The starting design was a 90-residue minibinder against a cupin type-2 domain-containing protein from unclassified candidate division NC10.

Target: MIIHTSAIEGYEPPLPRKGILKYLVDPEKTGAKSFVMGFTSIEPGTGTVLAQHPEEEAYYLLRGRARAMVGGEVKEVGPGTVIFIPSNARHQIDSLGPEPLEFVWTTSPQPKRLAPKENWKKIPPA

Starting binder: SDEDVENYTEEDIEALVDELVELQSLAIDDDSSEEEMKALYRVFRRLKKGAEKNPAFAKKNKPVQYLLAETAAIFLSPKLKKIKEEMDNQ

All structures and binding effects here were predicted by computation, and none was measured.

The binder met the target mainly through helices 1 and 4. On helix 1, D18 formed a salt bridge with target R90, V21 lay against L50, A51 and Q52, and the helix end reached R113. Helix 4 ran from target Q92 across V49 and the P14–R17 loop to N119 and W120. Each mutant was made from the parent, the best design up to that point, and compared with it.

## Mutant 1: L23V

Binder L23, in helix 1, had no steady contact with the target. With valine there, the modelled interaction became much weaker. V23 made no steady contact either, but binder S25 lost target H53 and binder P63 lost Q92. The smaller, β-branched residue may have disturbed the helix or its packing within the binder.

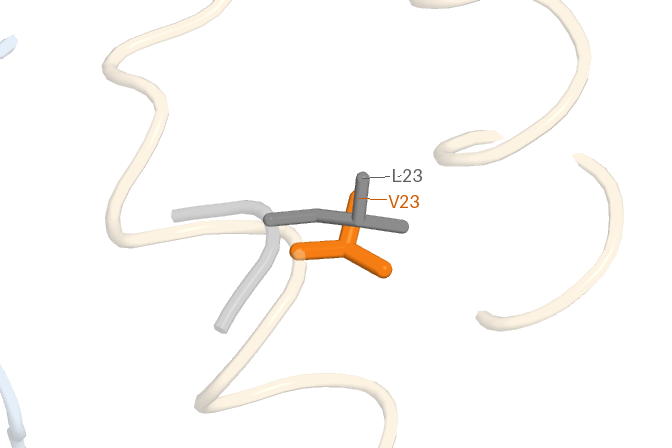
L23V, with no target residue near enough to draw; close-ups show old side chains in gray, new ones in orange and target residues in blue. Here and below, any dashes link polar atoms that lie close in one sampled model; the text counts only contacts that most of the models share.

## Mutant 2: L23V+L76Q+K79R

L23V returned with mutations at binder L76, which rested on target N119, and K79, a loop residue without a steady partner. The combination was computed to be strongly unfavorable, and no reliable pose emerged. L23V had been costly alone, so this revealed little about the other two.

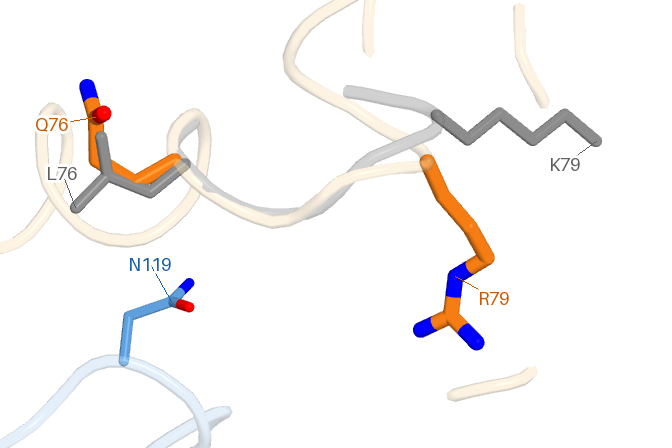
L76Q and K79R overlaid on the parent's pose, near target N119.

## Mutant 3: L67A+E70A

In helix 4, L67 touched target V49, while E70 lay against P14, V49 and W120 and formed a salt bridge with R17. The modelled interface deteriorated sharply, and the binder could not be placed with confidence. The alanines probably left V49 poorly covered and R17 unpaired, though the two effects could not be separated.

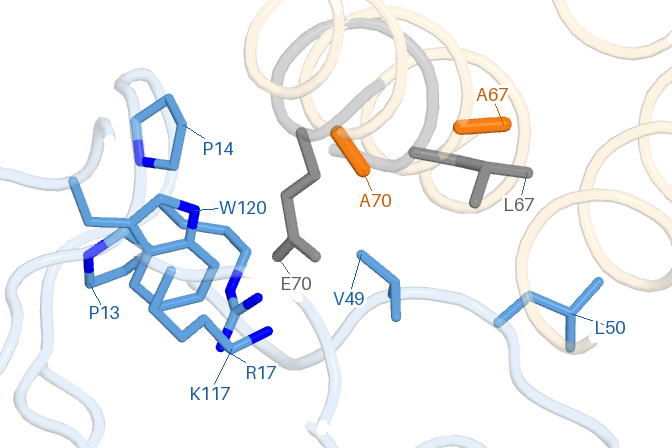
L67A and E70A on the parent's pose, with target P14, R17, V49 and W120.

## Mutant 4: L76Q

This mutant changed only binder L76, the leucine against target N119. It was expected to hurt binding badly and gave no dependable pose. Glutamine is similar in size but polar, and this parent may have relied on the leucine's packing at the end of helix 4.

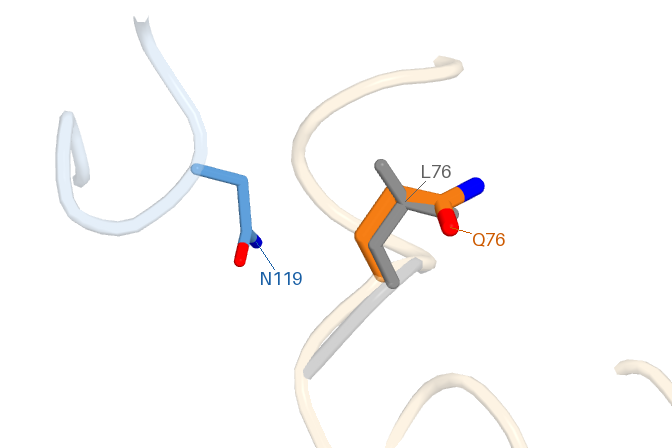
L76Q on the parent's pose, beside target N119.

## Mutant 5: Y66L

Binder Y66 spread across target P16, R17, T46, G47 and V49. Leucine made the modelled interaction far weaker, leaving the pose uncertain. A broad aromatic ring can span proline and exposed backbone around a glycine, which a shorter, branched side chain probably could not.

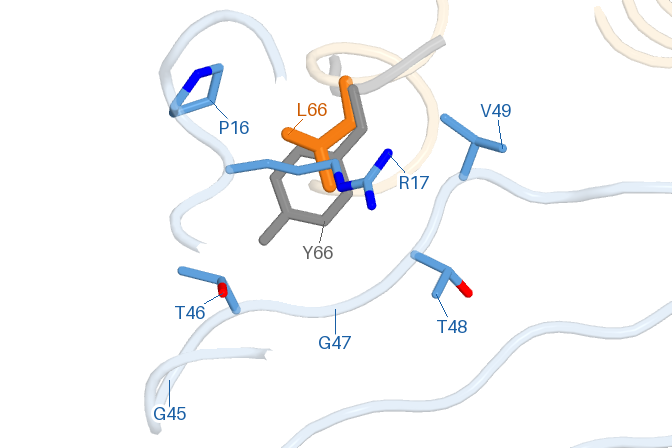
Y66L on the parent's pose, among target P16, R17, T46, G47 and V49.

## Mutant 6: E70Q

Glutamine replaced binder E70, which paired with target R17 and touched P14, V49 and W120. The swap was computed to be highly unfavorable, with no well-defined placement. Because glutamine keeps nearly the same shape, the likeliest cause was loss of the negative charge facing R17.

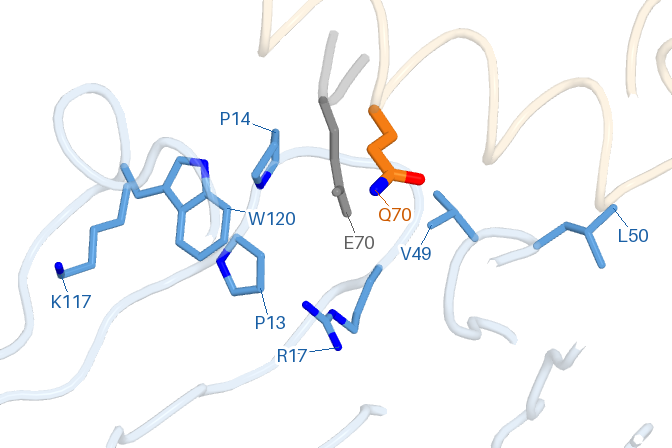
E70Q with target P14, R17, V49 and W120.

## Mutant 7: D29N+E70P

Binder D29 formed a salt bridge with target R113 but also sat near the like-charged E118; E70 was the partner of R17. The modelled interface deteriorated severely, and no trustworthy pose remained. Both charges were gone, and proline probably distorted helix 4 as well. The effect of D29N itself stayed unknown.

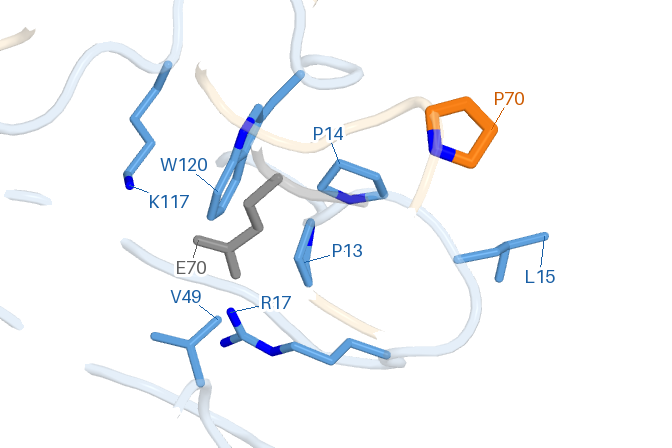
E70P on the parent's pose, near target P14, R17, V49 and W120.

## Mutant 8: P63D+A73S

Binder P63 leaned on target Q92, and A73 made a backbone hydrogen bond to N119. The modelled interaction got stronger, and this mutant became the parent. D63 hydrogen-bonded to Q92 and touched L50, while S73 kept the bond to N119. Binder K62 gained a salt bridge with target D94, although E70 lost P14. Aspartate offers the polar Q92 a partner that proline's side chain cannot, a plausible benefit, but neither mutation was tested alone.

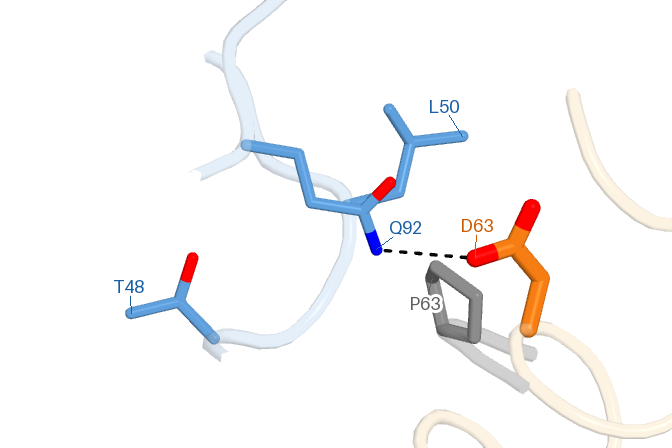
P63D with target T48, L50 and Q92.

## Mutant 9: V21D+S25G+S73L

Binder V21 sat against target L50, A51, Q52 and R90, S25 touched H53, and S73 bonded to N119 through its backbone. The trio was expected to hurt considerably, and its pose was unresolved. A charge against L50 and A51, a helix-loosening glycine and extra bulk beside N119 could each have contributed.

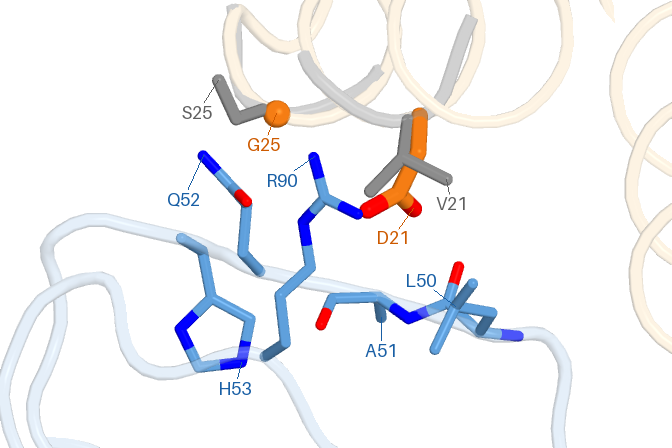
V21D and S25G on the parent's pose, with target L50, A51, Q52, H53 and R90.

## Mutant 10: M37K+L76Q+K79R

Binder M37, in helix 2, and K79 had no steady target contacts, while L76 still rested on N119. Together the mutations were computed to be favorable, and all three were carried forward. R79 lay on target L114 and formed a salt bridge with E118. K37 and Q76 made no steady contact, and two links disappeared: binder D29 to R113 and binder S77 to N119.

Arginine's reach may have supplied a new anchor that made L76 dispensable. However, the same L76Q+K79R pair had fared badly alongside L23V in the earlier parent, so context evidently mattered.

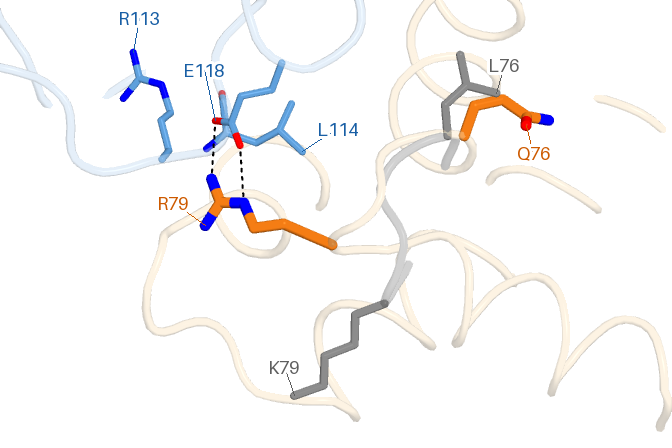
K79R and L76Q near target R113, L114 and E118, with the old binder laid onto the new pose.

## Mutant 11: S25N+K62L

Binder S25 only grazed target Q52, H53 and P54, and K62 paired with D94. The modelled interaction weakened greatly. N25 settled against Q52 and H53, and binder D18 added packing on R90, but L62 had no steady partner. The lost salt bridge probably outweighed those additions, though K62L was not isolated.

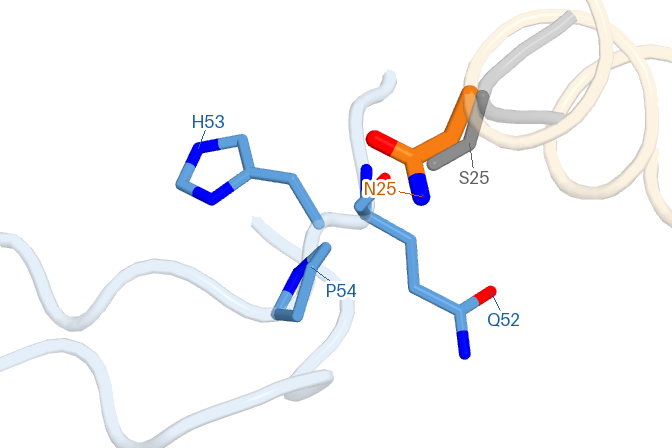
S25N beside target Q52, H53 and P54.

## Mutant 12: D30E+Y66H+L67V

Binder D30 lay against target K112 and R113, hydrogen-bonding to the backbone of both. Y66 covered P16, R17 and G47–V49 and bonded to the G47 backbone, while L67 touched V49. These mutations were computed to be very unfavorable, yielding no credible pose. Histidine and valine both shrank the surface over V49, and glutamate may have misaligned the loop's hydrogen bonds.

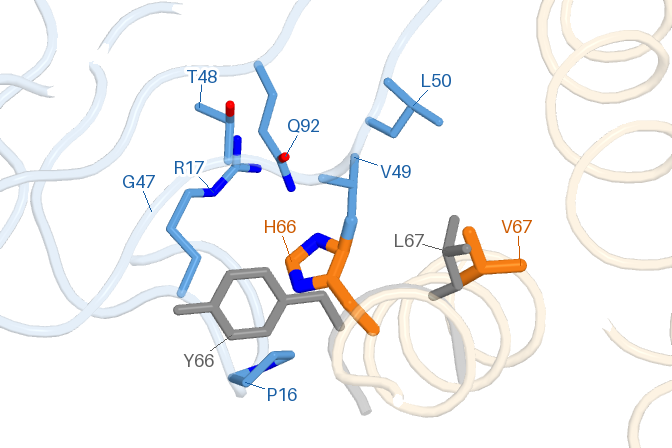
Y66H and L67V with target P16, R17, G47, T48 and V49.

## Mutant 13: V21I+S25Y+R79L

Binder V21 contacted target L50, A51, Q52 and R90, S25 brushed Q52–P54, and R79 held L114 and E118. The modelled interface deteriorated. Y25 reached H53, P54 and E55, hydrogen-bonding to the last, and binder Q76 picked up N119. However, I21 kept only L50 and R90, and L79 lost both partners. The tyrosine's additions apparently did not repay those losses.

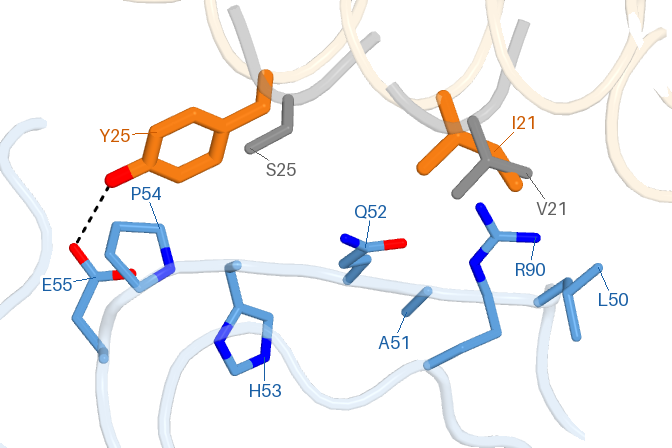
V21I and S25Y with target L50, H53, P54, E55 and R90.

## Mutant 14: E14L

Binder E14, in helix 1, had no steady target contact. Leucine was expected to help binding, and the mutant became the parent. L14 made no steady contact itself, yet binder S25 now touched target R113, E70 hydrogen-bonded to W120, and L80 rested on L114. The effect looked indirect, perhaps a shift in helix packing, and the contacts did not reveal its cause.

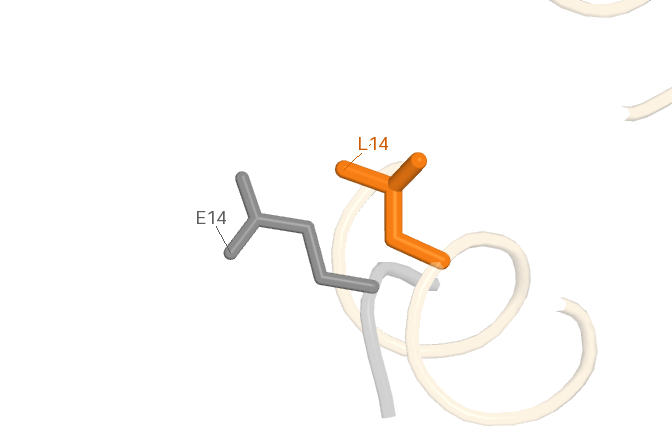
E14L, with no target residue close enough to be drawn.

## Mutant 15: K62R+Y66A

Binder K62 paired with target D94, and Y66 covered P16, R17 and G47–V49. The modelled interaction was much weaker, with no convincing pose. Since arginine kept the positive charge, removal of the ring was the likelier cause, consistent with Y66L.

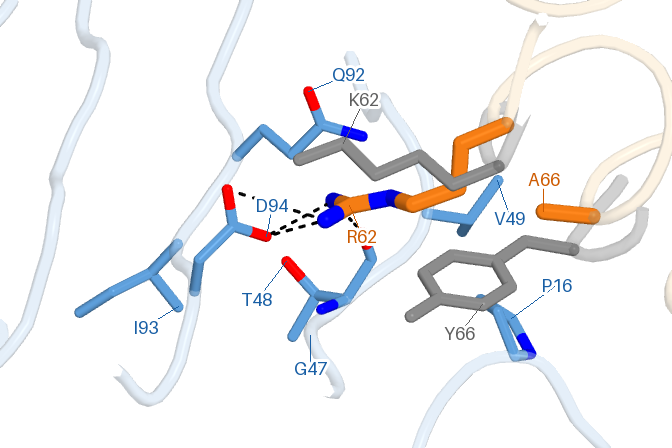
K62R and Y66A with target P16, G47, V49 and D94.

## Mutant 16: E70L

Binder E70 now paired with target R17, lay against V49 and W120, and hydrogen-bonded to W120. Leucine was expected to hurt substantially, and the binder's position became uncertain. Nonpolar bulk apparently could not replace the carboxylate, in line with E70Q.

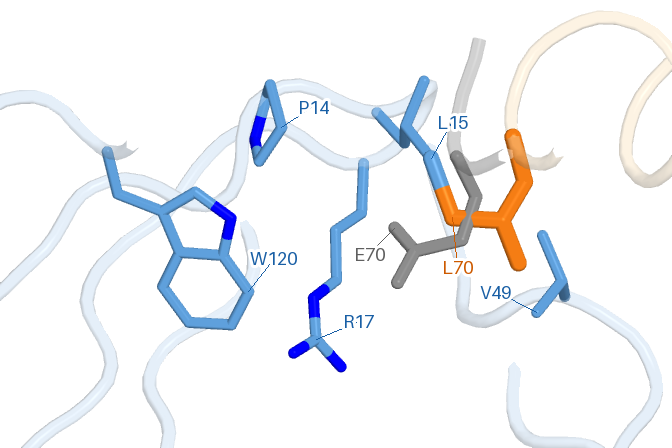
E70L with target P14, R17, V49 and W120.

## The final design

Mutant 14 was the best overall, carrying E14L+M37K+P63D+A73S+L76Q+K79R. Its interface was confidently predicted, and its modelled interaction was far stronger than the starting design's.

Final binder: SDEDVENYTEEDILALVDELVELQSLAIDDDSSEEEKKALYRVFRRLKKGAEKNPAFAKKNKDVQYLLAETASIFQSPRLKKIKEEMDNQ

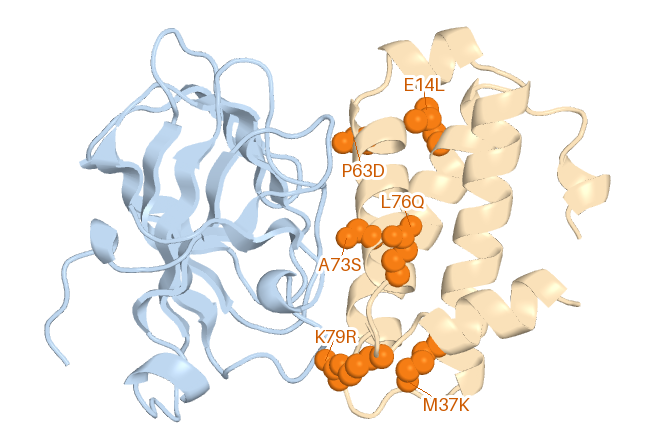
The final complex, with the target pale blue, the binder pale orange and side chains that differ from the start as orange spheres.

## What the target wants

The predictions favored two helix 4 residues most clearly: tyrosine at binder position 66, spread over target P16, R17 and G47–V49, and glutamate at 70, facing R17 and W120. Every mutant that replaced either fared far worse.

Other preferences rested on combined mutations and were less certain. They included nonpolar binder residues V21 against target L50 and A51, and L67 against V49. Around these, the favored designs placed K62 opposite target D94, D63 opposite Q92, S73 beside N119 and R79 against L114 and E118. Binder D18, paired with R90, was never varied.

The predictions argued against shrinking Y66, neutralizing E70 or giving up the peripheral salt bridges at 62 and 79. Positions without target contacts also mattered, with leucine favored at both 14 and 23. Glutamine at 76 was tolerated only in a later parent that also gained K37 and R79, so it should not be assumed safe alone.